# Fitting a minibinder to the ATP synthase epsilon chain

On the bacterial ATP synthase epsilon chain, an exposed strand edge runs into a loop, with hydrophobic side chains alongside and charged ones nearby. A 93-residue minibinder covers this surface with its second helix, its third strand and the loop leading into that strand.

Target sequence: MKLSIATPLAIIVEVDEVAHLRAEDETGAFGILPGHADFLTALSLSVATWRDHTGREHHIALRGGTLEVRGGDTIRIATREAVADDDLRRLETEVLTSFRRRTEEEAQARLDAQRLYLAAIRQICRFLKPERPTGPPGASLVLPQDGLGS

Starting binder: GISERELREVALRVLRENGIEPESEEDFSATIIREPSGTLIARIEVAKAKIPIPEEELYYKLDAALSKYGVEPIPYYREKGRYTEFFFEIPRQ

This is the structural model for those sequences.
């Protein structure tokens, strides 16, 4: 089998004689051997392992992505980040922990941007609405509403 | 084609030849599944903890034994809970 692993910036791995690929998606770990039908799955944050024709294993940490098998002999992985290392323990501990943290930071940044956007919309809506009491609760003009100061 | 009993017997022989001794019915199963398309799939489940060799090696040994019965490879395996699942296609005669 032919294996290609790419990020948006570069091709990280391109090898021609892969006997076996082990990877992980949301359902768990799986292995692909030569002759597999066309297949597409979303990869989890995990370490993929392939075995070359000499029986040597190679490891790469993946920050999500997609795996596609074409023509029974071509595997293409597209991922946000990839780190290849001979030290599987380092990949599974240090590298994957760093990937999880980065993914969480990106998610938090998106949430913070969304909150900022919603806050801006609320501020604009205040300019479009009638004025409201600005004093302490219950100390200023009170309109009859269910909002009785507890 | 191969019966579910024959599938089980062949698979169990391969497991034993490779140092896997199922201690209970929960360690091993062999089932023939009919897909909606009408395709027959042989599914062999083995307790992950009982497999002392690489999963792809066990796959190839299962394939070699089953090919004698006209069973075709599905060159894929999956981990599901405590099991590794291996799949083969049973062609119609």

All structures and binding effects here are computed, not measured. Each round mutates the current lead, meaning the best binder so far.

## The strand edge and the helix beside it

Round 1. What affinity change is expected from Y60P and Y77Q?

Prediction: A large decrease. In the current lead, helix residue Y60 rests on target L33, while strand residue Y77 hydrogen-bonds to target H20 and lies against F30 and G31. The variant has no reliable bound structure. Proline may disrupt the helix, and glutamine may fill the ring's space poorly.

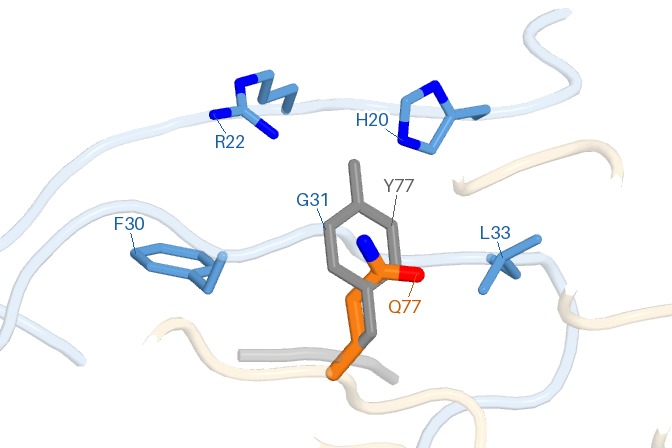
Y77Q, overlaid on the earlier pose near target H20, F30 and G31, with the old side chain gray, the new one orange and the target blue. Each close-up shows one of several predicted models, with close polar atoms joined by dashes; only those that persist from model to model count as bonds in the text.

Round 2. Which way, if any, would Y59F, Y76E and R78E move binding?

Prediction: Sharply downward. Binder Y59 touches target L33, Y76 covers target F30 and H36, and R78 forms a salt bridge with target D25. The variant cannot be placed confidently, but reversing the charge beside D25 plausibly contributes.

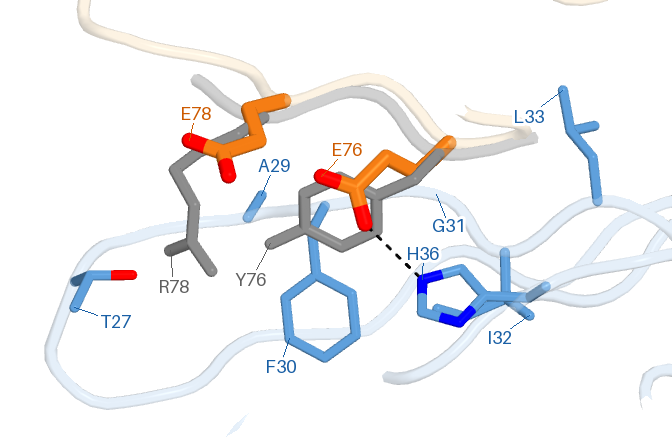
Y76E and R78E near target T27, F30 and H36.

Round 3. Should Y60I with P75Q be avoided?

Prediction: Not necessarily; it is about neutral, and the starting design stays. Binder I60 still meets target L33. In the loop, Q75 keeps proline's backbone hydrogen bond to target L33 and its packing along L33 to H36, suggesting that neither original ring is essential.

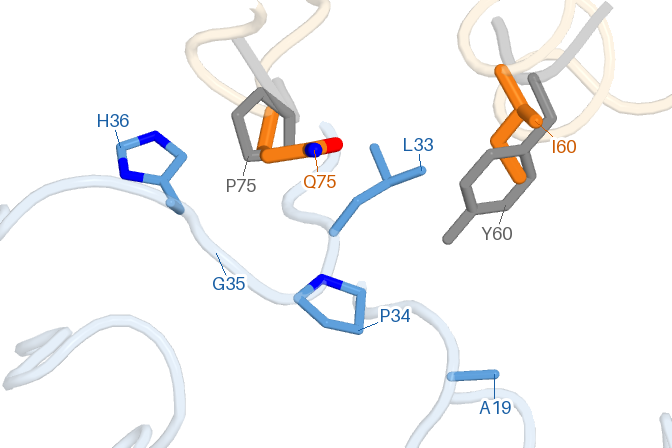
P75Q and Y60I around target L33 to H36.

Round 4. How is affinity expected to change with E56T and Y77V?

Prediction: It falls steeply. Helix residue E56 normally pairs with target R51 and, like binder Y77, leans on target H20. No dependable complex emerges, perhaps because the shorter replacements cannot reach these partners.

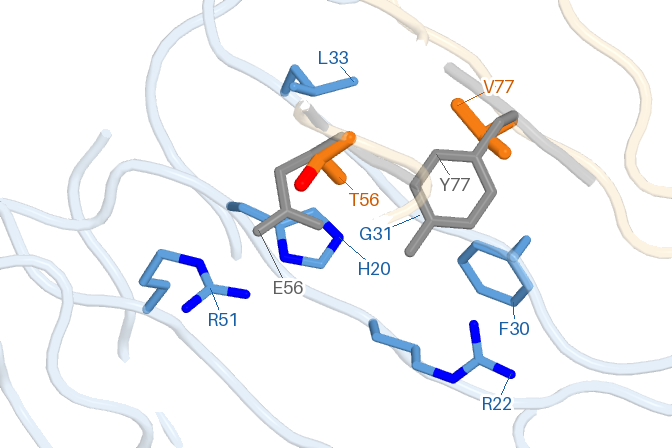
Y77V and E56T, overlaid on the earlier pose near target H20, G31 and R51.

## The loop and the strand it feeds

Round 5. In what direction, if any, would I74T and P75G shift binding?

Prediction: Upward, making this the current lead. Binder T74 grazes target G35, H36 and A37, where isoleucine had no lasting contact. G75 gives up proline's packing but keeps the backbone bond to target L33. Binder Y77 gains target L33, and R78 trades its bonds to target D25 and T27 for packing on F30. A more flexible loop may let the strand settle better.

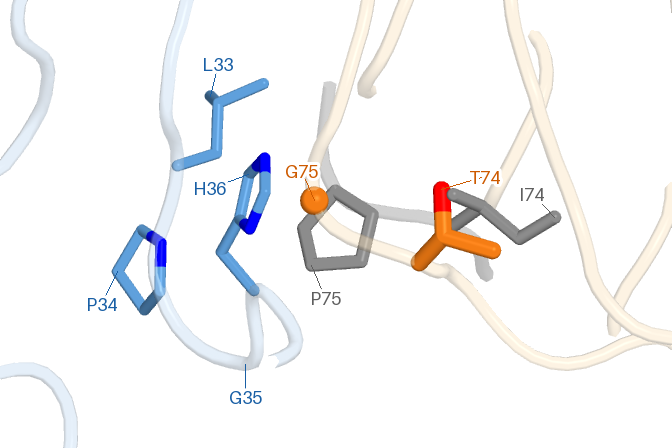
P75G and I74T beside target L33 to H36.

Round 6. Are Y76N and R78M a pair to avoid?

Prediction: Yes, binding drops greatly. In the current lead, Y76 and R78 both press on target F30, and Y76 also reaches target F39. The variant's placement is uncertain, though a small, polar asparagine seems a poor partner for two phenylalanines.

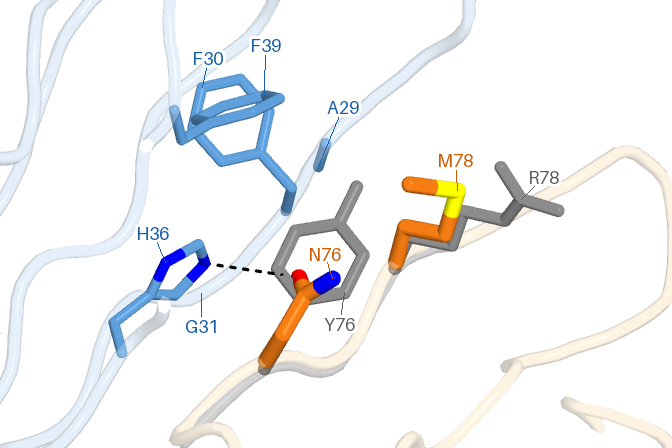
Y76N and R78M near target F30 and F39.

Round 7. What should Y60H and Y77F do to affinity?

Prediction: Lower it substantially. Binder H60 still contacts target L33. F77 retains the backbone bond to target G31 and touches R22, but loses F30 and both the packing and hydrogen bond with H20. The missing hydroxyl is a likely cause, although Y60H could share responsibility.

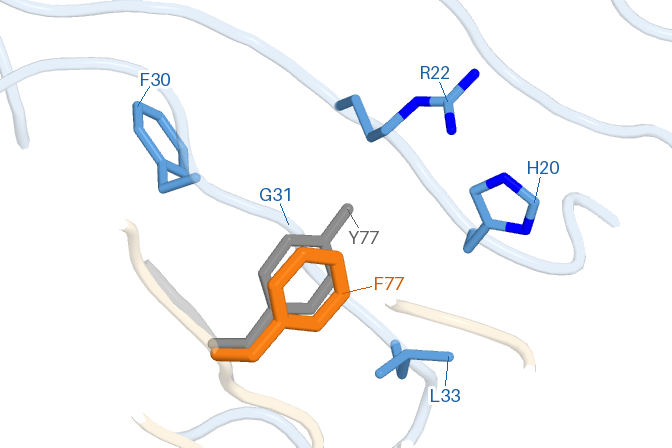
Y77F among target H20, R22 and G31.

Round 8. Where, if anywhere, would E56D and E79K take binding?

Prediction: Far downward. Binder D56 preserves the salt bridge to target R51. K79 keeps its backbone bond to target A29 but loses its packing there and the bridge to R22, and binder E55 lets go of R22 too. Lysine may be repelled by that arginine.

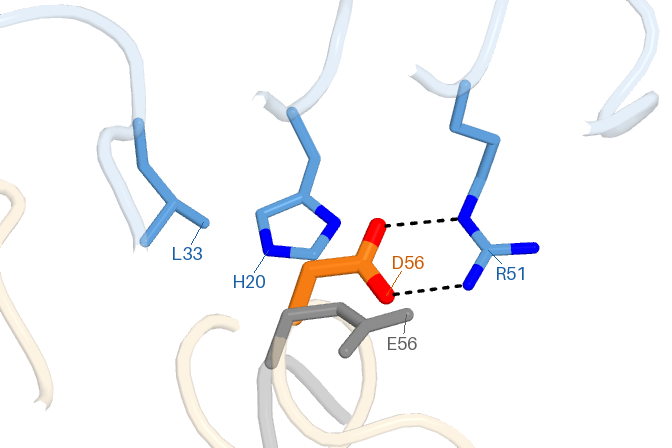
E56D beside target H20, L33 and R51.

Round 9. Should a designer steer clear of Y76L with F87Y?

Prediction: No, binding rises greatly, and both mutations enter the current lead. Binder L76 sits against target F30 and F39, as tyrosine did, while position 87, on the fourth strand, has no stable target contact either way. Binder Y77 leaves target L33, but P73 now packs against target G35 and H36 and forms a backbone bond with H36. Leucine may leave the loop more room, though an indirect effect of Y87 is possible.

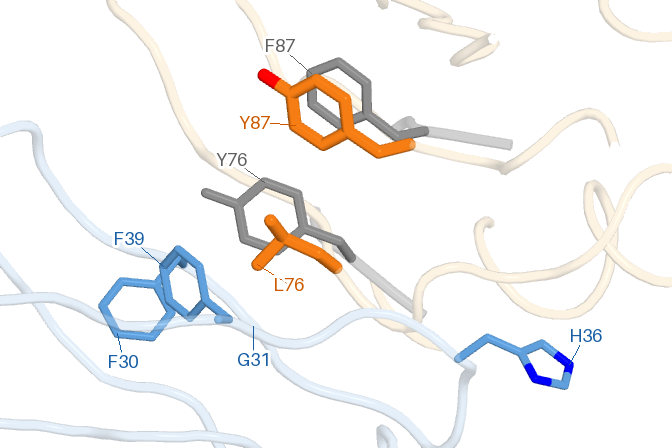
Y76L and F87Y, shown with target F30, H36 and F39.

Round 10. What is the expected affinity change for P73I with L76N?

Prediction: A large decrease. Binder I73 only brushes target P34 and G35, without the backbone bond to H36. N76 abandons target F30 and F39 for H36, and binder T74 stops packing against target A37. Both the loop's fit and the hydrophobic contact appear to suffer.

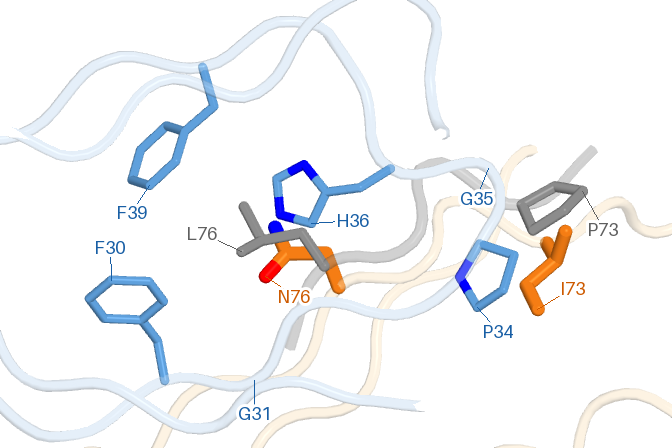
L76N and P73I near target F30, G35, H36 and F39.

Round 11. Which way, if any, would Y59E, E72H and P73W push binding?

Prediction: Steeply downward. The current lead sets Y59 against target L33, and E72 and P73 against target H36. Without a trustworthy structure the cause is open: tryptophan may crowd the loop, or glutamate may suit leucine poorly.

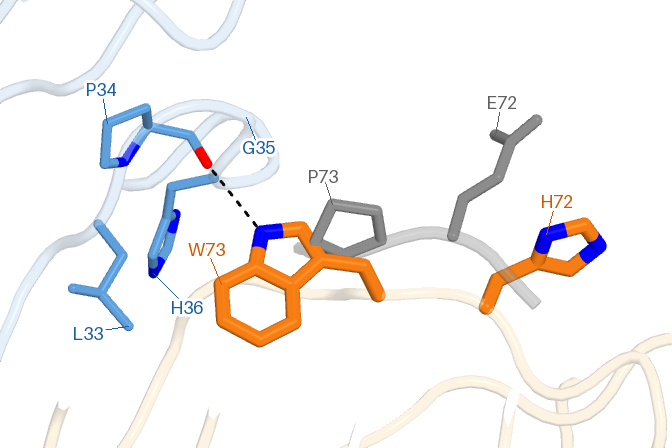
P73W and E72H beside target P34, G35 and H36.

Round 12. Is G75S with R78Q best avoided?

Prediction: Yes, binding weakens markedly. Binder G75 bonds to the backbone of target L33, and in the current lead R78 again engages target D25 and T27. The variant finds no convincing fit. Glutamine cannot form a salt bridge, and serine may resist a backbone shape that glycine allows.

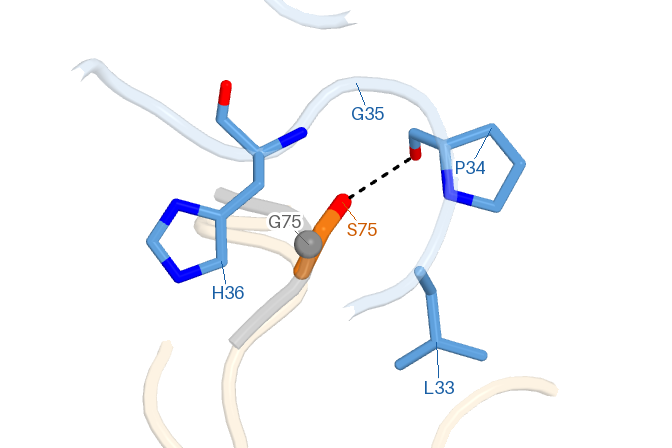
G75S beside target L33 to H36.

## The helix face and neighboring contacts

Round 13. How should affinity respond to E56M and Y59I?

Prediction: With a large fall. Both original helix residues touch target L33, and E56 also pairs with target R51. The bound arrangement becomes unclear, but hydrophobic replacements may be unable to make up for that charge pair.

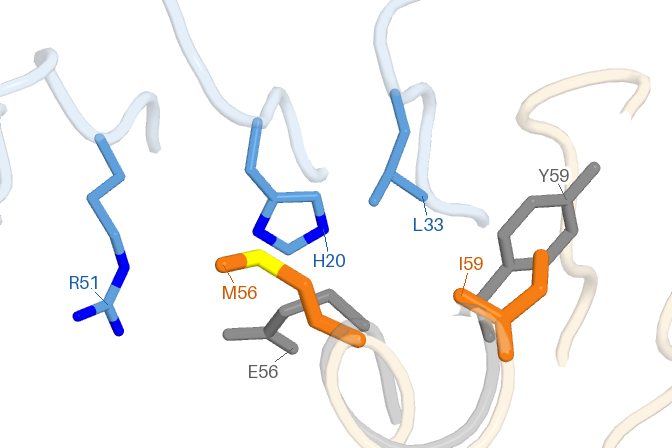
E56M and Y59I near target H20, L33 and R51.

Round 14. In what direction, if any, would E55Q, T74Y and Y77Q move binding?

Prediction: Strongly downward. In the current lead, E55 pairs with target R22, T74 makes backbone bonds to target H36 and A37, and Y77 hydrogen-bonds to target H20 and R22. The variant cannot be positioned reliably, and disturbing any of these sites could be why.

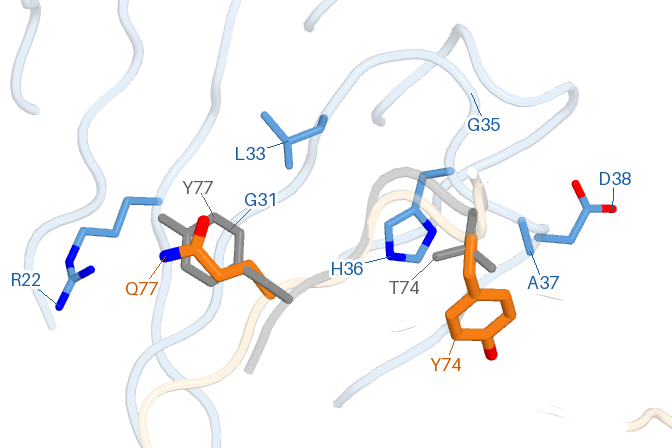
Y77Q and T74Y near target R22, G31, H36 and A37.

Round 15. Should the trio L76R, R78Y and E79Q be avoided?

Prediction: Yes, binding drops sharply. Binder R76 keeps target F39 but loses F30. Y78 touches both rings while giving up target D25 and T27, and Q79 holds target R22 by a hydrogen bond instead of a salt bridge. Binder T74 also loses its bond to target H36. The new aromatic packing apparently cannot cover these losses.

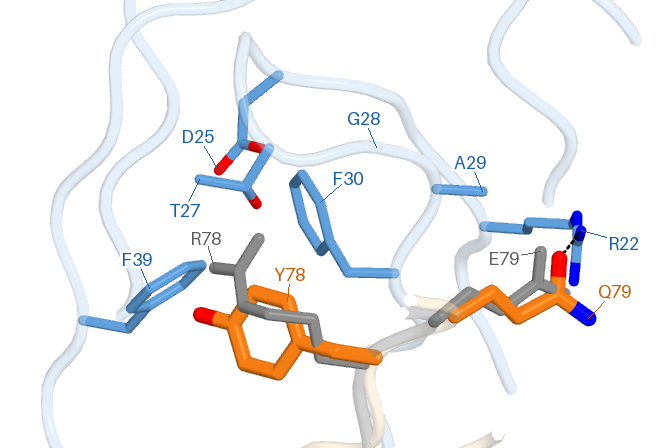
R78Y and E79Q among target R22, D25, F30 and F39.

Round 16. What affinity change is expected from A49E, Y60R and K80R?

Prediction: An increase, so all three join the current lead. Binder R60 lies against target L33 as tyrosine did, presumably using its hydrocarbon stem, and Y77 regains contact with that leucine. Binder positions 49, in a loop, and 80, on the strand, have no persistent target contact before or after. The contacts do not clearly explain the gain.

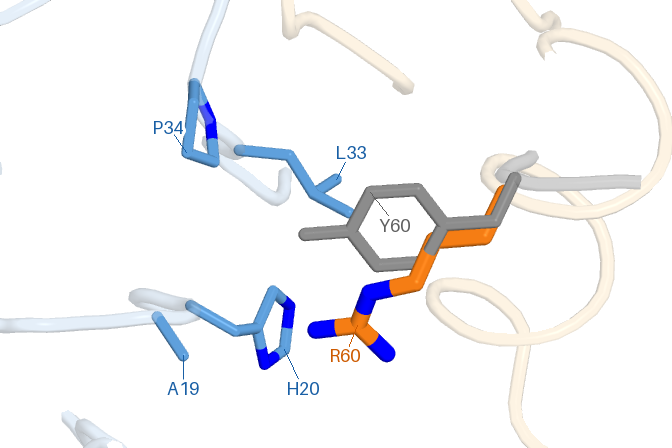
Y60R near target A19, H20, L33 and P34.

Round 17. Which way, if any, would E56L and G75S shift binding?

Prediction: Far downward. Binder E56 pairs with target R51, and G75 bonds to the backbone of target L33. No credible complex results. Leucine removes the charge and serine may strain the loop, but their effects cannot be separated.

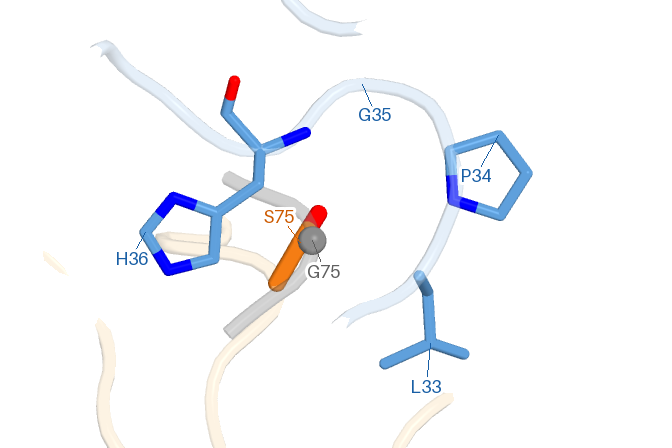
G75S alongside target L33, P34, G35 and H36.

## What this surface wants

The best design comes from round 16 and carries A49E, Y60R, I74T, P75G, Y76L, K80R and F87Y. It is predicted to bind far better than the start, with a confidently modelled interface.

Final binder: GISERELREVALRVLRENGIEPESEEDFSATIIREPSGTLIARIEVAKEKIPIPEEELYRKLDAALSKYGVEPTGLYRERGRYTEFYFEIPRQ

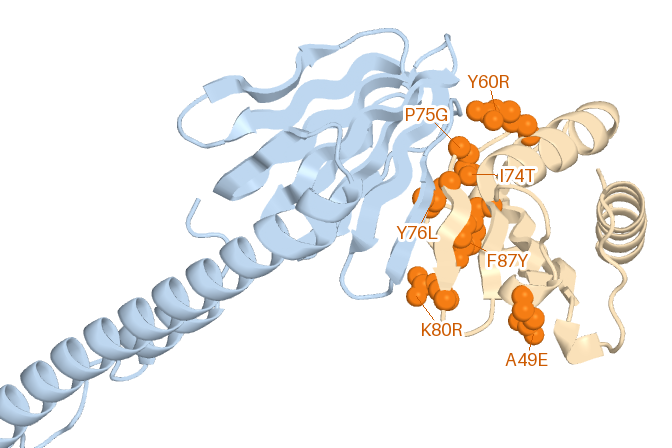
The final complex, with the target pale blue, the binder pale orange and side chains that differ from the start as orange spheres.

The predictions favor a run of backbone hydrogen bonds: binder E79 to target A29, Y77 to target G31, G75 to target L33, and P73 and T74 to the target loop at H36 and A37.

Side-chain preferences are inferences, since every round combines mutations. On the binder strand, the models favor leucine at 76 against target F39, tyrosine at 77 for target H20, arginine at 78 for target D25 and T27, and glutamate at 79, although its bridge to target R22 is absent from the final model. The loop does best with P73, T74 and G75. The helix appears to want an acid at 56 for target R51, plus packing against target L33 from Y59 and position 60, where tyrosine, isoleucine and arginine all serve.

The combinations predicted to fare badly include those that replace binder Y77 or P73, remove the charge at 56 or 78, or introduce a polar or charged residue such as asparagine, glutamate or arginine at 76. Lysine at 79, serine at 75 and proline at 60 deserve the same caution.